Designing a nanobody against a MEKHLA domain-containing protein

The target is a MEKHLA domain-containing protein, possibly just one domain of it: MESRGVTKEPWLAPDVVAWCRLVLNSYRRWVGGELIERHGSPEAQACALFAVPCVVVTHGAGADPMLTYGNRTALTLFETTWDELRRMPSRLTAEPVNQAERAQMLARAAAHGYIADYRGIRISATGRRFLVEDATVWNVVTPDGAHVGQAATFSTWRFLAREAIVYGDGPETTG

The starting design is a nanobody of 113 residues: QVQLQESGGGLVQPGGSLRLSCAASGTSIKLSAMGWYRQAPGKERELVASIGIFGRTNYAESVEGRFTISRDNVKNTLYLQMNSLKPEDTAMYYCRDYFYGSWGQGTQVTVSS

Predicted structure:
Amino acid sequence: MESRGVTKEPWLAPDVVAWCRLVLNSYRRWVGGELIERHGSPEAQACALFAVPCVVVTHGAGADPMLTYGNRTALTLFETTWDELRRMPSRLTAEPVNQAERAQMLARAAAHGYIADYRGIRISATGRRFLVEDATVWNVVTPDGAHVGQAATFSTWRFLAREAIVYGDGPETTG
Amino acid sequence: QVQLQESGGGLVQPGGSLRLSCAASGTSIKLSAMGWYRQAPGKERELVASIGIFGRTNYAESVEGRFTISRDNVKNTLYLQMNSLKPEDTAMYYCRDYFYGSWGQGTQVTVSS
């Protein structure tokens, strides 16, 4: 019997299921506890991770990594699709004025294995700004400890007003 | 430093058409969500149309079916094609780069008989 849904559900492809296992095992290793209830096969757990009602988003290793995974909640919040997200540099989720602060946070997570209670401003693919208030970021590692990326999760965010600049309405004050 | 320069406004009769342009410099517009806004005298600035970095568009209900937002990545220019213009479309029109938060200076569109 063919694996129904693997072609139609790219988040259940074998390489993605393996990635989800690293993400979940790394969460246990660095953060403690479990990000999701870990029942059933690796495929069942990948399905649960995709469906969990919190954002889960990951990027790969390297100096300017691409996004590698986003669950359903992440795809909805960032207003993108699975294929689009995996072609996006991770840094494009933060406006330029926020990228230095984001880089500092990622470095802290890298040094400690994880950070929690992170607050930061992010931007969707359609330009909507939102404040993330309680994010956890952790290193994704292989069983032998090699660094292969980072992951983030959060359950709450607050959209910022499109024109949150009360003092500076108009072209001169925003640019 | 991102700079945005609108053009293509003018005076047009009801039912007519105009094409607005927003030339960008200092960045590539293909990396940013972009939008067109308008502001009539005494009114708040309102979103007219937006286009995401992957090309998905969104329109205000009042202009849907009549206006089309697009971009030309080679010319680094955002467009707003405005058809079937009505007097209530009269406003100063601005483009915006959401990633950098920049605004253009605006171009006036006036629709009157």

Every structure and outcome here comes from prediction, and none from experiment. Numbering runs sequentially along each chain and follows no antibody scheme.

All three binding loops meet the target at the start. In CDR1, A33 rests against target T126. In CDR2, I53 forms a backbone-to-backbone hydrogen bond with target A125, F54 lies against target E84, M88 and A125, and R56 reaches target E79 and E84. In CDR3, R96 engages target R162 and E163, Y98 covers target G127, F99 meets target L92, E95 and P96, and Y100 leans on that same proline. Each mutant is built on the working design, the best so far, and compared with it. Mutations always refer to the nanobody.

What does R56Q do in CDR2?

Result: It is predicted to be severely damaging. Arginine made a salt bridge with target E84 and a hydrogen bond to the backbone of target E79, whereas the mutant cannot be placed on the target with confidence. Glutamine is shorter and neutral, so this acidic patch may prefer a positive neighbor. The starting design stays.

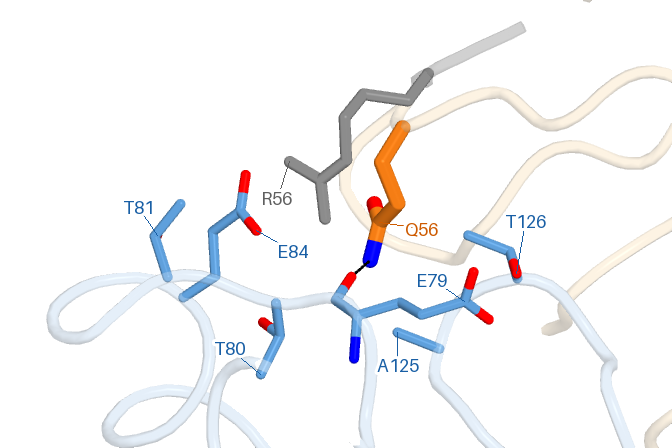
R56Q near target E79 and E84, with the old side chain gray, the new one orange and target residues blue. The close-ups each come from a single predicted structure, whose polar contacts are dashed; the discussion ignores those that don't recur across predictions.

What about A33W in CDR1 with Y100W in CDR3?

Result: The pair scores far below the working design and is dropped. A33 sat against target T126 and Y100 against target P96, but no reliable binding mode emerges with the tryptophans. A large ring may not fit where alanine did, though either mutation could be responsible.

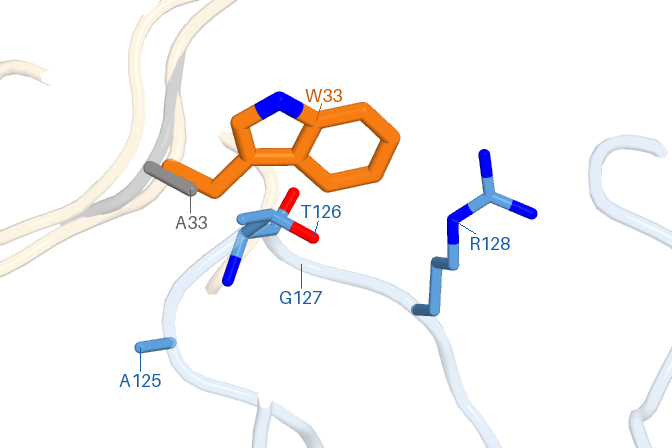
A33W laid onto the earlier pose, beside target A125, T126 and G127.

How does L31F fare in CDR1?

Result: This mutation is expected to help greatly. Leucine had no consistent contact, while phenylalanine reaches target P89 and L92, and the binder's F99 gains contact with target I123. The broader ring probably covers a hydrophobic surface that leucine left open. L31F enters the working design.

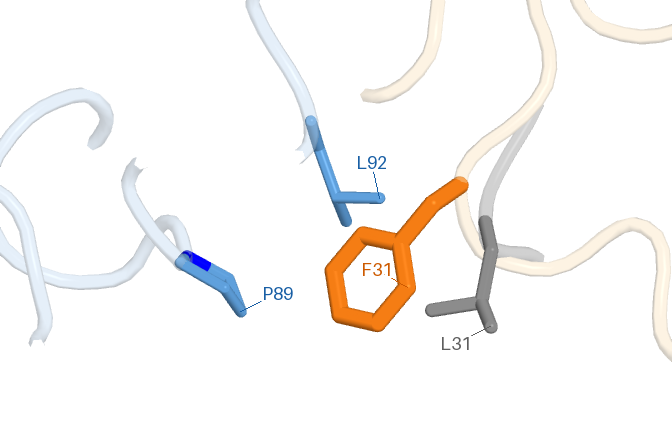
L31F with target P89 and L92.

What happens with R96Y and G101R in CDR3?

Result: Together they are predicted to be advantageous. In the working design, R96 only grazed target E163 and A164. Tyrosine lies against E163 and hydrogen-bonds to the target backbone at R162 and A164. Where G101 had no lasting contact, arginine meets target R129 and A164 and bonds to the backbone of E163. The binder's W103 also joins this loop, although F31 loses target P89 and F99 loses target L92 and E95.

The firmer hold on the loop seems to outweigh those losses and the like charge of target R129 nearby. The credit cannot be divided here, and both mutations are kept.

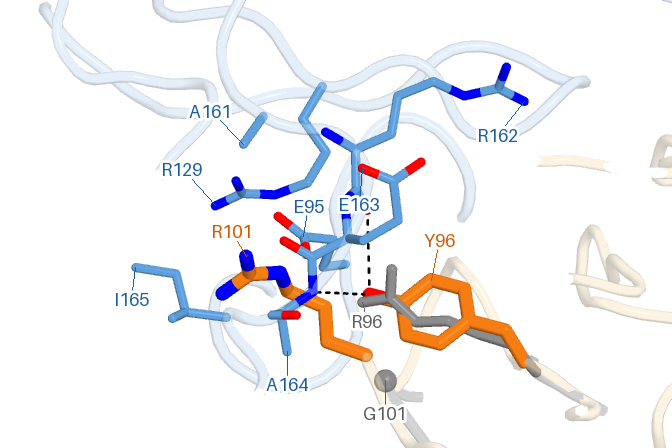
R96Y and G101R with target R129, R162, E163 and A164.

What follows from Y98L with R101G?

Result: The mutant falls far below the working design. Leucine still touches target G127 and R162, as tyrosine did, but glycine gives up the arginine's contacts. The binder shifts, its framework residue Y37 leaves target E163, and Y96 loses its bond to target R162. CDR3 may have lost its bracing through either change, and neither is kept.

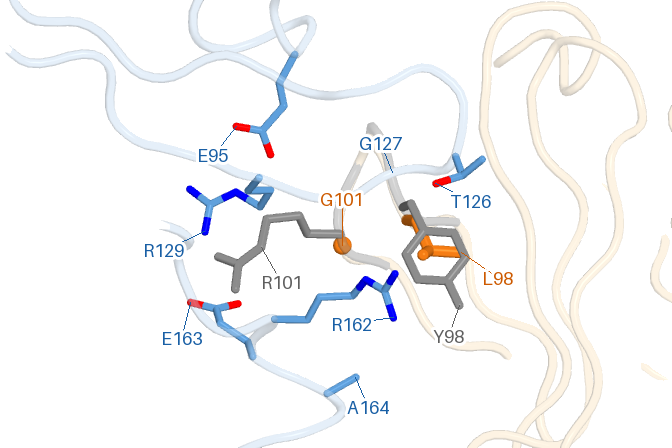
Y98L and R101G with target G127, R129, R162 and E163.

How does Y96Q compare?

Result: It is expected to hurt. Glutamine merely brushes target V166, without the tyrosine's contacts along target R162 to A164. The binder's R101 and W103 lose their backbone bonds to that loop too, and new contacts by F31 and F99 elsewhere do not compensate. Tyrosine likely helps seat its neighbors, and it stays.

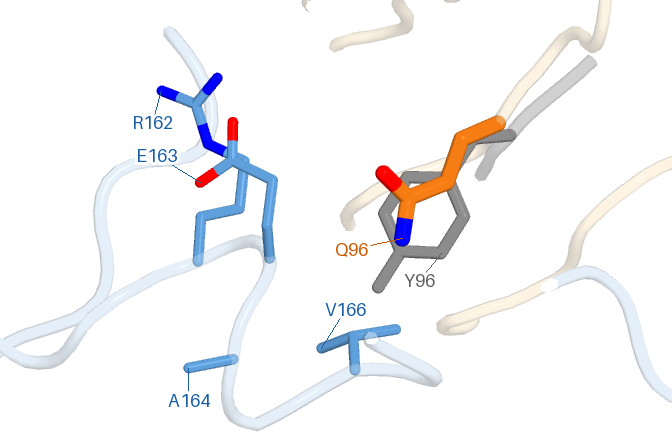
Y96Q with target R162, E163, A164 and V166.

What is the effect of F54L with Y98S?

Result: Heavy damage is predicted, and the model finds no dependable placement. F54 had covered target E84, M88 and A125, and Y98 target G127 and R162. Smaller side chains plausibly leave these surfaces poorly filled, but the two effects cannot be separated. Both rings remain.

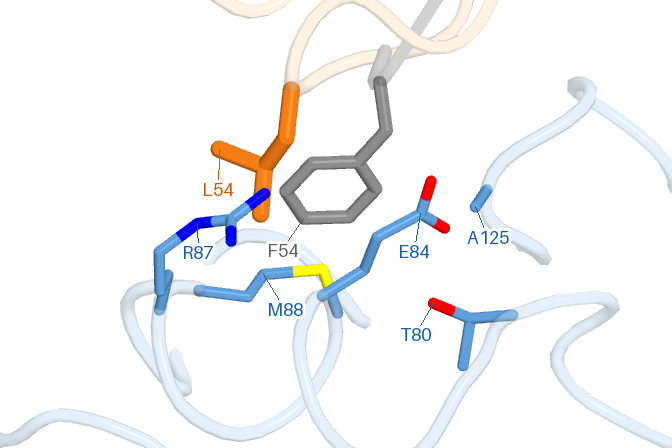
F54L with target E84, M88 and A125.

What does Y100R do by itself?

Result: It is predicted to be tolerated, scoring about level with the working design. Tyrosine rested on target P96, which arginine only skims, so that contact appears to contribute little. With nothing gained, Y100 stays.

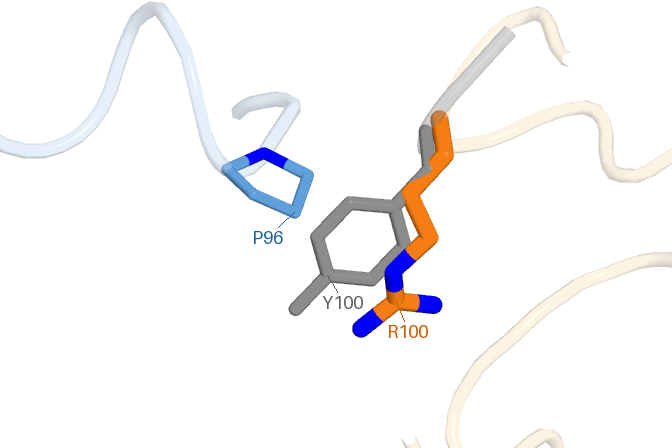
Y100R with target P96.

What if CDR2 takes F54Y and R56Y?

Result: This mutant scores far below the working design, with no trustworthy pose. F54Y adds a hydroxyl to the ring beside target M88 and A125, while R56Y removes the charge that paired with target E84. A buried polar group or the missing charge could each be costly. Neither mutation is adopted.

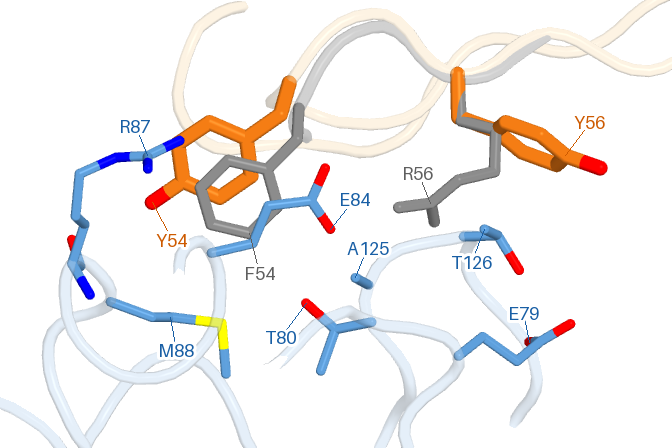
F54Y and R56Y laid onto the earlier pose, near target E79, E84, M88 and A125.

How do F54E and F99I fare together?

Result: They are expected to hurt badly, and the complex is no longer modelled with confidence. Glutamate would bring a negative charge next to target E84 and the nonpolar M88. Isoleucine may fail to span target P96 and I123 as F99 did. Both explanations are conjecture, and the phenylalanines stay.

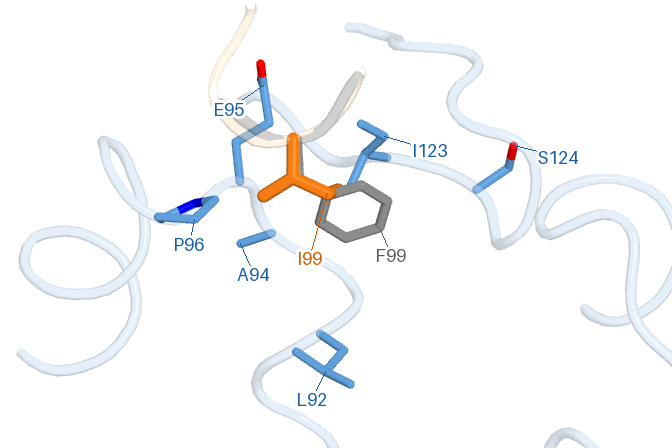
F99I laid onto the earlier pose, near target L92, P96 and I123.

What comes of I53M with R56K?

Result: The combination scores above the working design. Methionine keeps isoleucine's contact and backbone bond with target A125 and also reaches target M88. Lysine holds no stable contact, so the arginine's links to target E79 and E84 are evidently dispensable here. Elsewhere, the binder's F99 regains target E95, and Y96 loses its bond to target R162.

Added hydrophobic contact may drive the gain while lysine preserves a useful charge, but neither mutation is tested alone. Both are carried forward.

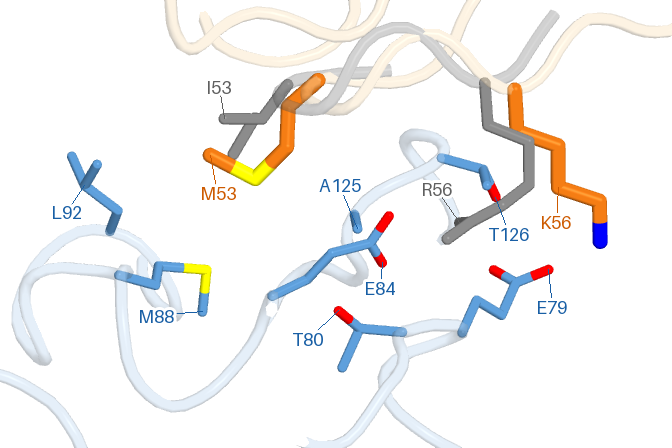
I53M and R56K with target E79, E84, M88 and A125.

What about Y98L paired with Y100W?

Result: The pair is predicted to be strongly damaging. Tryptophan still meets target P96, and leucine keeps target G127 while trading R162 for I165. In the framework, Y37 loses target E163 and R45 loses target V166. Tyrosine at 98 may help position the binder on this loop, though tryptophan could share the blame. The working design is unchanged.

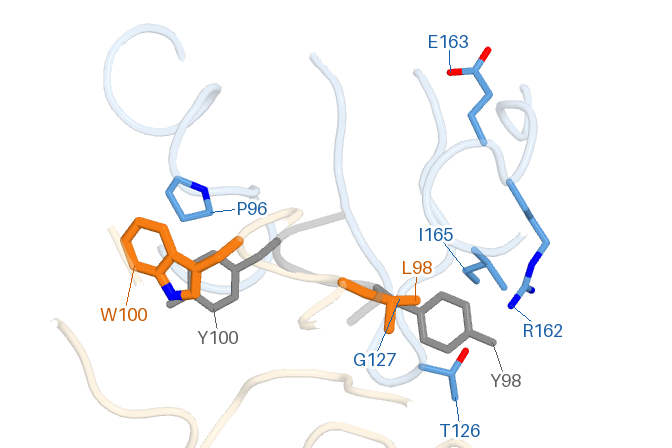
Y98L and Y100W with target P96, G127, R162 and I165.

What happens when Y100R accompanies R101G?

Result: The mutant lands far below the working design and is set aside. R100 again only skims target P96. Glycine forfeits the contacts of R101, which now include a salt bridge with target E95, and the binder's Y37 and R45 also let go. Since Y100R alone was tolerated earlier, R101G is the likelier cause.

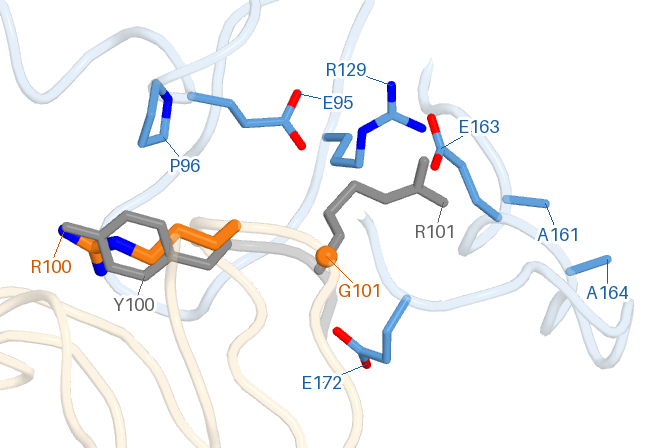
Y100R and R101G with target E95, P96, R129 and E163.

How does R101Y do alone?

Result: It is expected to hurt severely. Tyrosine hydrogen-bonds to target E95 and R129 and touches target V97, but it lacks arginine's salt bridge and backbone bond to target E163. The binder's W103 also loses its bond to target A164. The site seems to need a long, positive side chain linking E95 to that loop, so R101 stays.

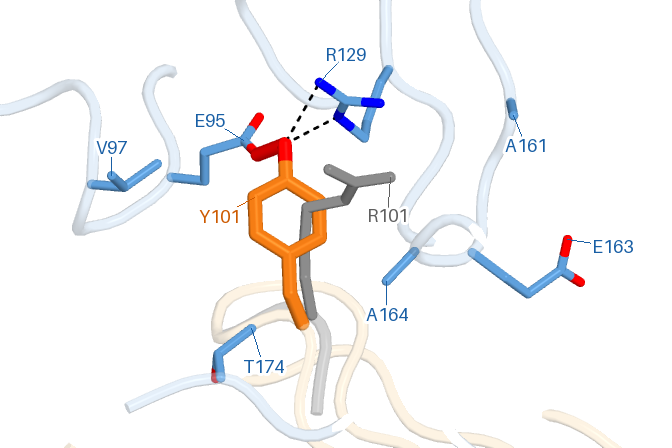
R101Y with target E95, V97, R129 and E163.

What do Y96H and R101T do?

Result: A large drop is predicted. Histidine makes no lasting contact where tyrosine held target E163 and A164, and threonine offers only a hydrogen bond to target E95. The binder's Y37 and R45 disengage as well. Both replacements are probably too short to secure the loop, and neither is kept.

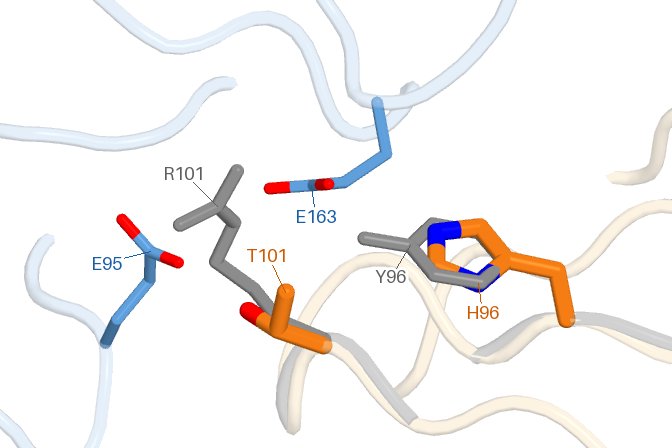
Y96H and R101T near target E95 and E163, with the old binder laid onto the new pose.

What is the outcome of F31I with R101D?

Result: The mutations are predicted to be highly damaging, leaving no credible pose. Isoleucine removes the ring that lay against target L92, and aspartate would put a negative charge near target E95 and E163. Lost packing and repulsion may both contribute. The working design stands.

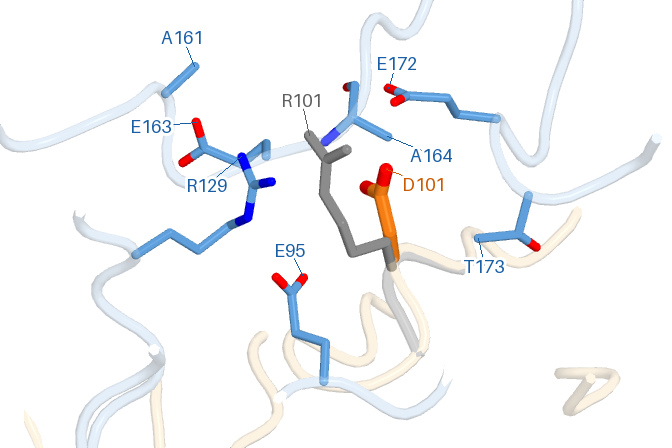
R101D laid onto the earlier pose, near target E95, R129 and E163.

The best design overall carries L31F, I53M, R56K, R96Y and G101R. It scores far above the start and has a confidently predicted interface: QVQLQESGGGLVQPGGSLRLSCAASGTSIKFSAMGWYRQAPGKERELVASIGMFGKTNYAESVEGRFTISRDNVKNTLYLQMNSLKPEDTAMYYCYDYFYRSWGQGTQVTVSS

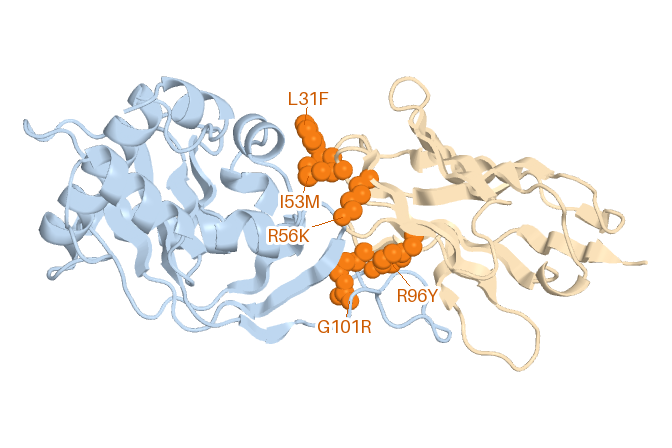
The final complex, with the target pale blue, the binder pale orange and side chains that differ from the start as orange spheres.

What does this target want from a binder?

The predictions favor hydrophobic cover for target M88, L92, I123 and A125, supplied by the binder's F31, M53, F54 and F99, with a backbone bond from position 53. They also favor a firm hold on the target loop from R162 to V166, through Y96 and R101 with support from Y98 and the framework's Y37, R45 and W103. Arginine at 101 additionally pairs with target E95. Single mutations support F31, Y96 and R101 most directly, while the case for M53, F54, Y98 and F99 rests on paired changes.

Position 56 appears to prefer a positive side chain, even without a salt bridge, and position 100 accepts arginine as well as tyrosine. The predictions argue against replacing R101, shortening Y96 or neutralizing position 56. More tentatively, they discourage bulk at 33, smaller side chains at 54, 98 and 99, and negative charges facing the target's glutamates.